A binder for this site on the glutaredoxin-like domain DUF836 faces a mixed chemical problem. It must cover a greasy tryptophan ring while accommodating nearby aspartates, histidines and arginines, which are costly to pull out of water without a polar partner.

Target sequence: MVTLTFLTRADCHLCETARKAIAEAVAGRDVNVDEIDIDSDDDLSGQYGWDVPVVLLNGRQHSFHRVDTDRLSKALAALGA

Starting antibody Fv: VH: QVQLQESGPGLVKPSETLSLTCTVSGFSITKSLLHWVRQAPGKGLEWLGVIANGRKSYYNTPFTSRLTISVDTSKNQFSLKLSSVTAADTAVYYCARDSERYFDHWGQGTLVTVSS VL: EIVLTQSPDFQSVTPKEKVTITCRASQSIDDDLHWYQQKPDQSPKLLIKHASTLQSGIPSRFSGSGSGTDFTLTINSLEAEDAATYYCQQFYDRIITFGQGTKLEIK

Backbone model:
Amino acid sequence: MVTLTFLTRADCHLCETARKAIAEAVAGRDVNVDEIDIDSDDDLSGQYGWDVPVVLLNGRQHSFHRVDTDRLSKALAALGA
Amino acid sequence: QVQLQESGPGLVKPSETLSLTCTVSGFSITKSLLHWVRQAPGKGLEWLGVIANGRKSYYNTPFTSRLTISVDTSKNQFSLKLSSVTAADTAVYYCARDSERYFDHWGQGTLVTVSS
Amino acid sequence: EIVLTQSPDFQSVTPKEKVTITCRASQSIDDDLHWYQQKPDQSPKLLIKHASTLQSGIPSRFSGSGSGTDFTLTINSLEAEDAATYYCQQFYDRIITFGQGTKLEIK
Repeated sequence: MVTLTFLTRADCHLCETARKAIAEAVAGRDVNVDEIDIDSDDDLSGQYGWDVPVVLLNGRQHSFHRVDTDRLSKALAALGA
Repeated sequence: QVQLQESGPGLVKPSETLSLTCTVSGFSITKSLLHWVRQAPGKGLEWLGVIANGRKSYYNTPFTSRLTISVDTSKNQFSLKLSSVTAADTAVYYCARDSERYFDHWGQGTLVTVSS
Repeated sequence: EIVLTQSPDFQSVTPKEKVTITCRASQSIDDDLHWYQQKPDQSPKLLIKHASTLQSGIPSRFSGSGSGTDFTLTINSLEAEDAATYYCQQFYDRIITFGQGTKLEIK
């Protein structure tokens, strides 16, 4: 099982676009999606505030700002999902 | 009401450090993306860098070795230091707030002249 | 680095006419393109965000269009106060860039 951490912010244009790409890429796969608003945690806000939206796969950064559905799908398959 | 105001010396000698402060009000500096942008006389706008949420700074490529952006949350201020200046650094310097990847609020700008 | 090229650099215009300014990106930037107006001795003022969304308080004679690499700012019935320099700006990745500017003057 792969954990996809989706770091977001409220009122985020890019986050909405990324959410759609993530939903498409994870469809039919054994993936746990954990969406976190970085402004709920000062450490996350400080670390990722410029990079949002961010996708982590098993804690390792996969992408920032933009999510390519095909690239993410390939990364998930490579991790066994 | 959102406001940003630049301050600092208008004249800096070559090879010295240009230092400016932006005082902000009407929003939280630690929950904002705050930028410096400059404009040489008669020229276009040039992005210098950003401080994200009062913590992490990112700089435009030509400035990575000379530019520091920092914050003083107790004074609601963020600052710019540009080292080793030359006449090419003469410009109006603006601070600005980023909303959704565009600048929705700008300071009035302050002219800094680099001259012997 | 993503280069934004505006056209024209300069245009002398007549009031009440339609004015079109273009901005071309060196690579696709989706709709991550924003337009600013700058009058002499003033800071820039946001006009259009995300290619086509009019900023609150901006007159409806201003409009924006485009996506990908080609973008247009239109002033449908130019007024004298629209004499200014106009800039496009992108923020597609971590490096922000502006177009070189388009200066509009009244004939």

Each step compares a variant with the reference, the best design so far. Binder residues are labelled heavy or light and numbered sequentially along each chain. All structures and binding effects here are computed, not measured.

## Step 1: light 91

The predicted verdict on light p.Phe91Trp is reduced binding. This CDR-L3 phenylalanine rests against target Trp50, and the variant cannot be placed reliably on the target. The larger ring may crowd its neighbour, and the start remains the reference.

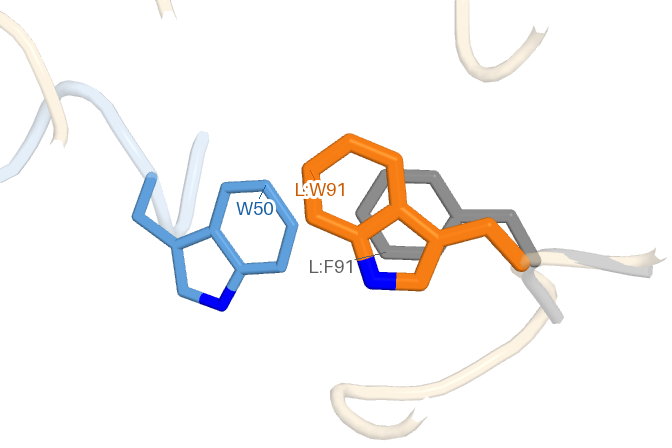
Light p.Phe91Trp overlaid on the reference pose beside target Trp50, with the old side chain gray, the new one orange and the target blue. In every panel, a dashed line is a polar contact in that particular model; some don't hold up in repeat predictions, and the text doesn't count them.

## Step 2: light 94

Compared with the reference, light p.Arg94Gly shows a predicted gain in affinity. The CDR-L3 arginine touches target Trp50 and Phe64 and forms a salt bridge with target Asp51. Glycine trades these for a backbone hydrogen bond to target His65.

Meanwhile, heavy Arg101 gains contact with target Trp50 and no longer sits near the like charge of target Arg66, so the benefit may come from the interface resettling. This becomes the reference.

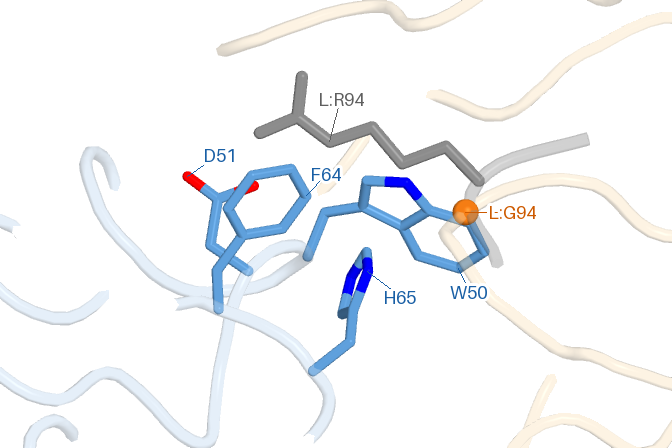
Light p.Arg94Gly with target Trp50, Asp51, Phe64 and His65.

## Step 3: heavy 58, 100 and 101

The form with heavy p.Tyr58Phe, p.Glu100Asp and p.Arg101His is predicted to outperform the reference. Heavy Phe58 still lies against target Trp50. In CDR-H3, the shorter Asp100 touches target Cys12 and His13, keeping a hydrogen bond only to the latter's backbone. Heavy His101 stays on target Trp50 but gives up arginine's bonds to the target backbone.

Compact side chains may suit this loop, though no change is tested alone. All three carry forward.

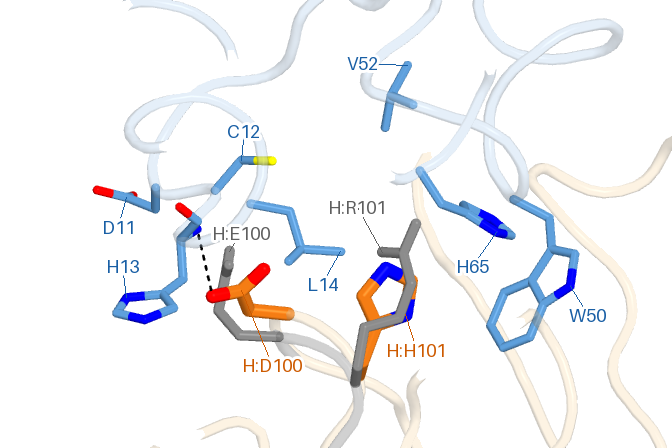
Heavy p.Arg101His and p.Glu100Asp with target Cys12, His13, Leu14 and Trp50.

## Step 4: tyrosine at heavy 56

Swapping in heavy p.Lys56Tyr is expected to leave a much weaker binder. The CDR-H2 lysine lies along target Gln47, whereas the tyrosine variant has no dependable pose. A rigid ring may fit poorly where a flexible chain sits, and lysine stays.

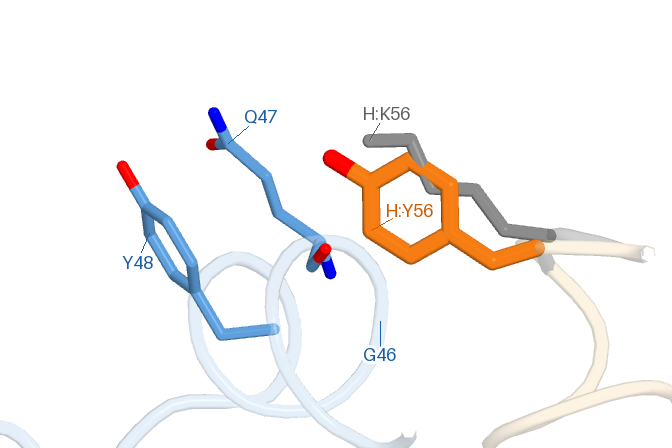
Heavy p.Lys56Tyr overlaid on the reference pose near target Gly46, Gln47 and Tyr48.

## Step 5: leucine at heavy 56

In the heavy p.Lys56Leu variant, the modelled hold on the target is far weaker. Lysine's contact with target Gln47 again gives way to an uncertain pose. Both replacements remove a positive charge, which plausibly matters beside this acidic stretch of the target. The reference stands.

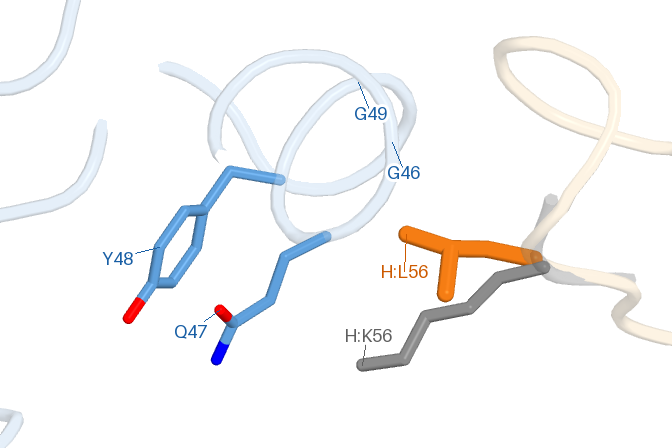
Heavy p.Lys56Leu overlaid on the reference pose near target Gly46, Gln47 and Tyr48.

## Step 6: heavy 55, light 50 and 93

The computed verdict on heavy p.Arg55His with light p.His50Met and p.Asp93His is sharply reduced binding. Heavy Arg55 pairs with target Asp43 and hydrogen-bonds to the backbone of target Asp42. Light His50 meets target His13, while light Asp93 only grazes target His65.

No trustworthy pose emerges, and the set is dropped. Histidine, shorter than arginine and mostly neutral, probably cannot replace the salt bridge, but the other changes may also hurt.

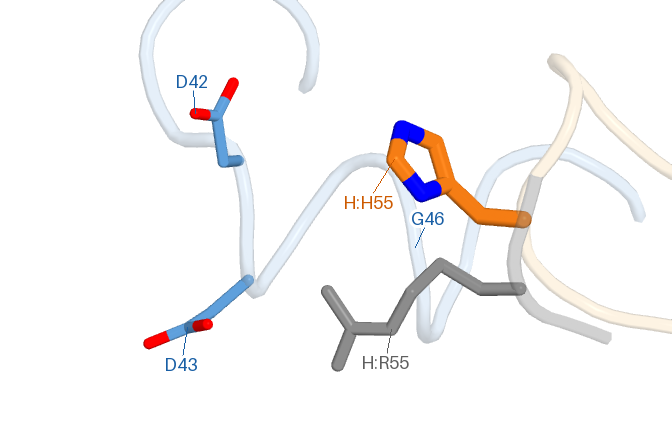
Heavy p.Arg55His with target Asp42, Asp43 and Gly46.

## Step 7: heavy 55, light 31 and 94

The form with heavy p.Arg55Asn and light p.Asp31Gly and p.Gly94Leu is predicted to perform far worse than the reference. It removes the charge facing target Asp43 and the side chain hydrogen-bonded to target His13, and adds bulk near target Trp50 and His65. With its placement unresolved, any of these could be responsible. None is kept.

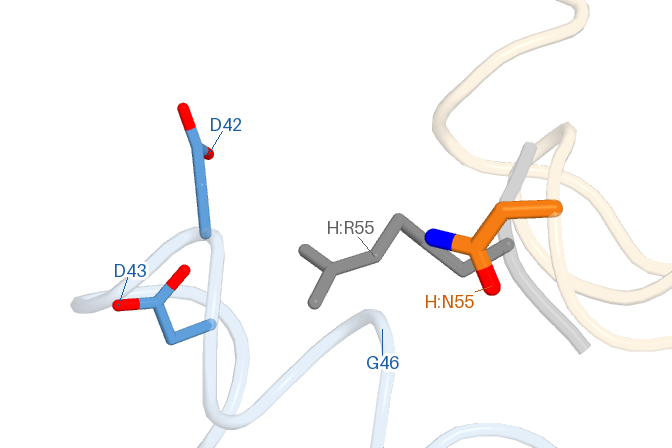
Heavy p.Arg55Asn with target Asp42, Asp43 and Gly46.

## Step 8: heavy 33 and 55

Introducing heavy p.Leu33Phe and p.Arg55Pro is expected to weaken binding greatly. The CDR-H1 leucine sits against target Gly49, where a ring may not fit. Proline removes the partner of target Asp43 and could distort CDR-H2. The variant has no convincing bound arrangement and is set aside.

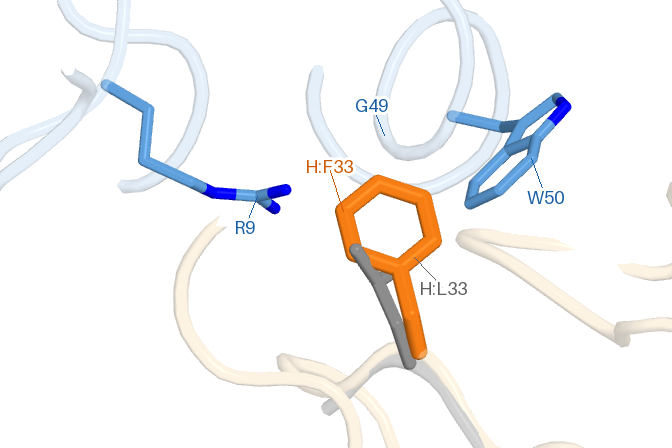
Heavy p.Leu33Phe overlaid on the reference pose near target Arg9, Gly49 and Trp50.

## Step 9: heavy 35 and 52, light 30

With heavy p.His35Tyr and p.Ala52Ser plus light p.Asp30Glu, the predicted hold is much weaker. Both original heavy residues line the space around target Trp50, and light Asp30 pairs with target Arg66. Extra bulk or polarity beside the tryptophan may be the trouble, but the new pose is too uncertain to say. The reference is unchanged.

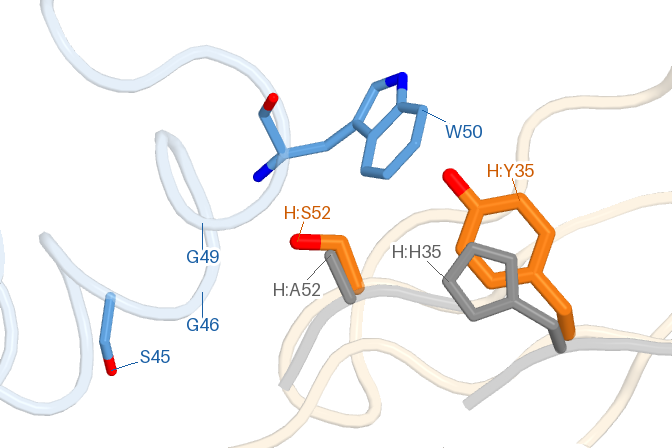
Heavy p.Ala52Ser and p.His35Tyr overlaid on the reference pose near target Gly49 and Trp50.

## Step 10: heavy 52 and 58, light 32

For heavy p.Ala52Thr and p.Phe58Gln with light p.Asp32Trp, the modelled verdict is greatly reduced binding. Two nonpolar neighbours of target Trp50 become more polar, and target Arg66 loses a salt-bridge partner. Either could explain why no reliable complex appears. The changes are discarded.

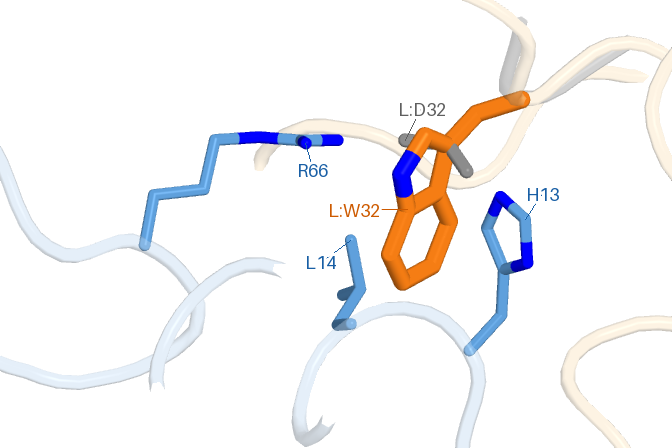
Light p.Asp32Trp overlaid on the reference pose near target His13, Leu14 and Arg66.

## Step 11: heavy 53

Relative to the reference, heavy p.Asn53Leu shows a large loss of predicted affinity. The CDR-H2 asparagine touches target Ser45, while leucine leaves the pose in doubt. This polar patch probably prefers a side chain capable of hydrogen bonding, and asparagine stays.

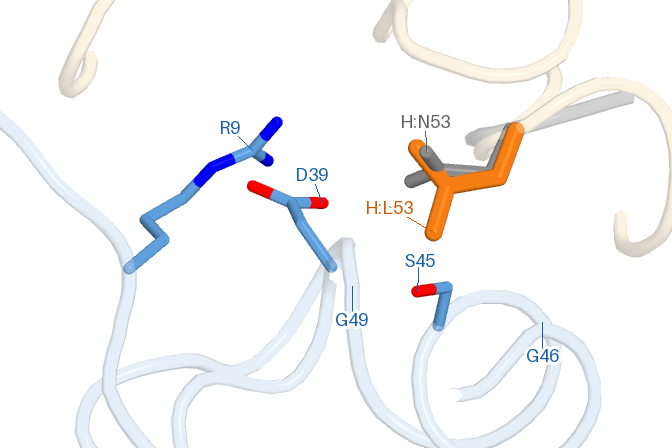
Heavy p.Asn53Leu with target Arg9, Asp39 and Ser45.

## Step 12: heavy 58

The heavy p.Phe58Tyr form is predicted to perform better than the reference. The ring still rests on target Trp50, and the restored hydroxyl now hydrogen-bonds to target Asp51, the likely source of the gain. This suggests that step 3 owes its benefit to the CDR-H3 changes. Tyrosine carries forward.

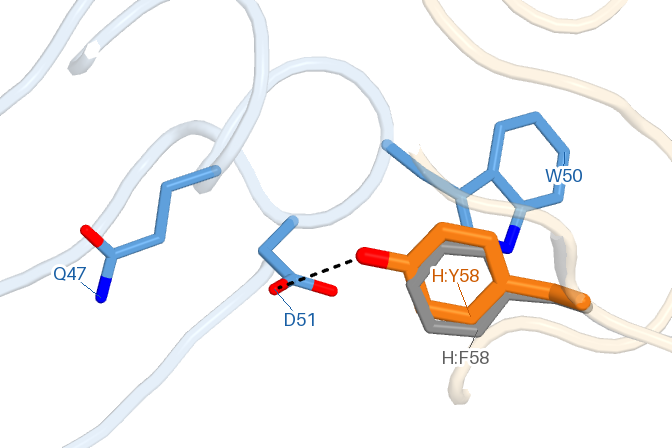
Heavy p.Phe58Tyr with target Gln47, Trp50 and Asp51.

## Step 13: light 91 and 94

Swapping in light p.Phe91Asn and p.Gly94Arg is expected to give a stronger binder. Light 91 exchanges ring contacts with target Leu14, Trp50 and His65 for a backbone hydrogen bond to that histidine. At light 94, glycine's backbone bond to target Trp50 gives way to a salt bridge with target Asp51 and contact with target Phe64 and His65.

Arginine ranks below glycine in step 2, so its value may depend on its neighbours, or light Asn91 may supply the gain. The pair joins the reference.

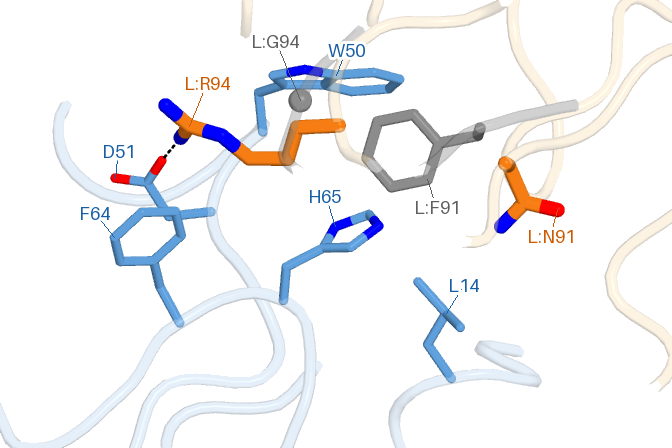
Light p.Phe91Asn and p.Gly94Arg with target Leu14, Trp50, Asp51, Phe64 and His65.

## Step 14: heavy 100

In the heavy p.Asp100Thr variant, the computed hold is far weaker. Threonine touches target Asp11 instead of Cys12 and His13, losing the bond to the His13 backbone. A carboxylate probably suits this helix start, where backbone NH groups lack partners. Contacts with target Asp51 and Arg66 also shift, and aspartate stays.

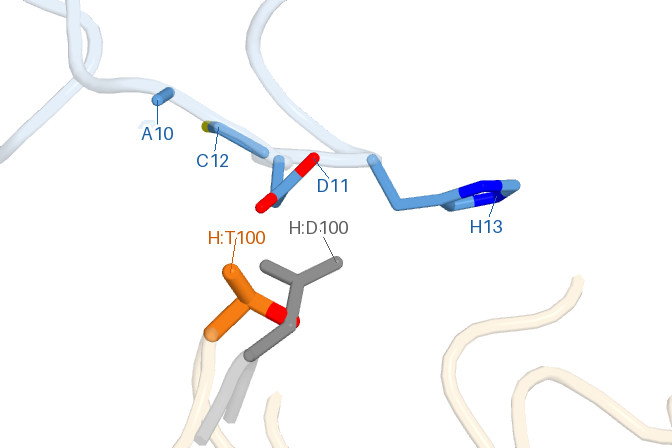
Heavy p.Asp100Thr with target Asp11, Cys12 and His13.

## Step 15: heavy 56 and 98, light 30

The predicted verdict on heavy p.Lys56Arg and p.Asp98Ala with light p.Asp30Gln is much poorer binding. Heavy Arg56 turns lysine's glancing contact into a hydrogen bond to the target Gln47 backbone. However, heavy Ala98 loses a faint touch on target Trp50, and light Gln30 loses the salt bridge to target Arg66. Removing the acids may outweigh the new bond. Nothing carries forward.

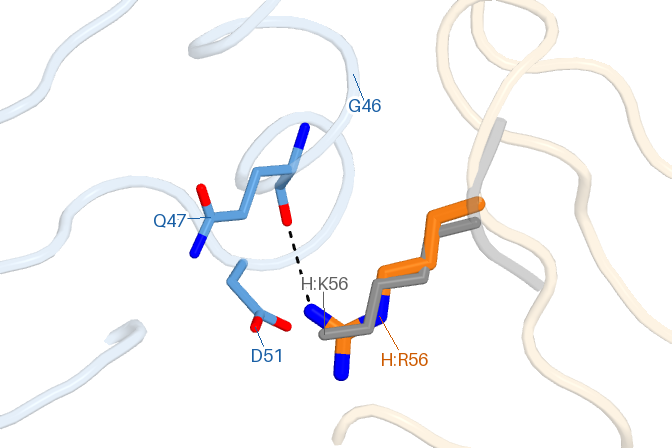
Heavy p.Lys56Arg with target Gly46, Gln47 and Asp51.

## Step 16: heavy 33 and 100

Against the reference, the binder carrying heavy p.Leu33Met and p.Asp100Trp shows a steep loss of modelled affinity. Methionine preserves leucine's contacts with target Gly49 and Trp50. Tryptophan spreads over target Arg9, Asp11 and Cys12, bonding to the backbone of Asp11 in place of His13. As in step 14, losing the aspartate is the likelier cause, and the pair is dropped.

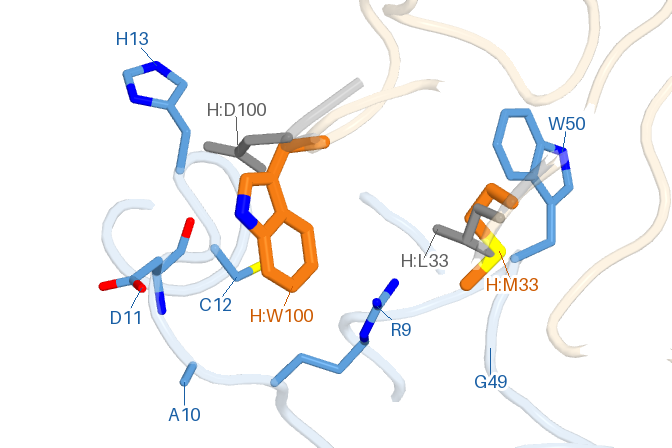
Heavy p.Asp100Trp and p.Leu33Met with target Arg9, Asp11, Cys12, His13, Gly49 and Trp50.

## What the target wants

The best design comes from step 13 and ranks far above the start in predicted binding. Its net changes are heavy p.Glu100Asp, heavy p.Arg101His and light p.Phe91Asn.

Final sequence: VH: QVQLQESGPGLVKPSETLSLTCTVSGFSITKSLLHWVRQAPGKGLEWLGVIANGRKSYYNTPFTSRLTISVDTSKNQFSLKLSSVTAADTAVYYCARDSDHYFDHWGQGTLVTVSS VL: EIVLTQSPDFQSVTPKEKVTITCRASQSIDDDLHWYQQKPDQSPKLLIKHASTLQSGIPSRFSGSGSGTDFTLTINSLEAEDAATYYCQQNYDRIITFGQGTKLEIK

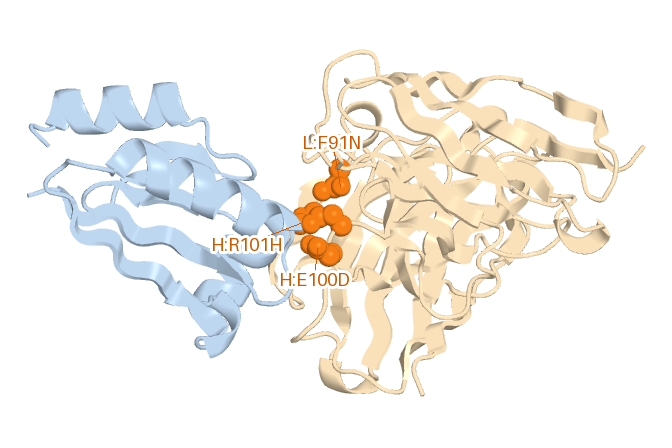
The final complex, with the target pale blue, the binder pale orange and side chains that differ from the start as orange spheres.

The predictions favor a snug enclosure for target Trp50, built from heavy Leu33, His35, Val50, Tyr58 and His101 and light Ile96. Around it, they favor matched polar partners: heavy Arg55 for target Asp43, heavy Tyr58 and light Arg94 for target Asp51, and light Asp30 and Asp32 for target Arg66. A short acid at heavy 100 meets the backbone of target His13, while the CDR-L3 backbone engages target His65.

They disfavor tryptophan at light 91, leucine at heavy 53, tyrosine or leucine at heavy 56, and threonine at heavy 100. Removing the outer salt bridges or enlarging heavy 33, 35 or 52 also looks costly, though that evidence comes only from combined changes.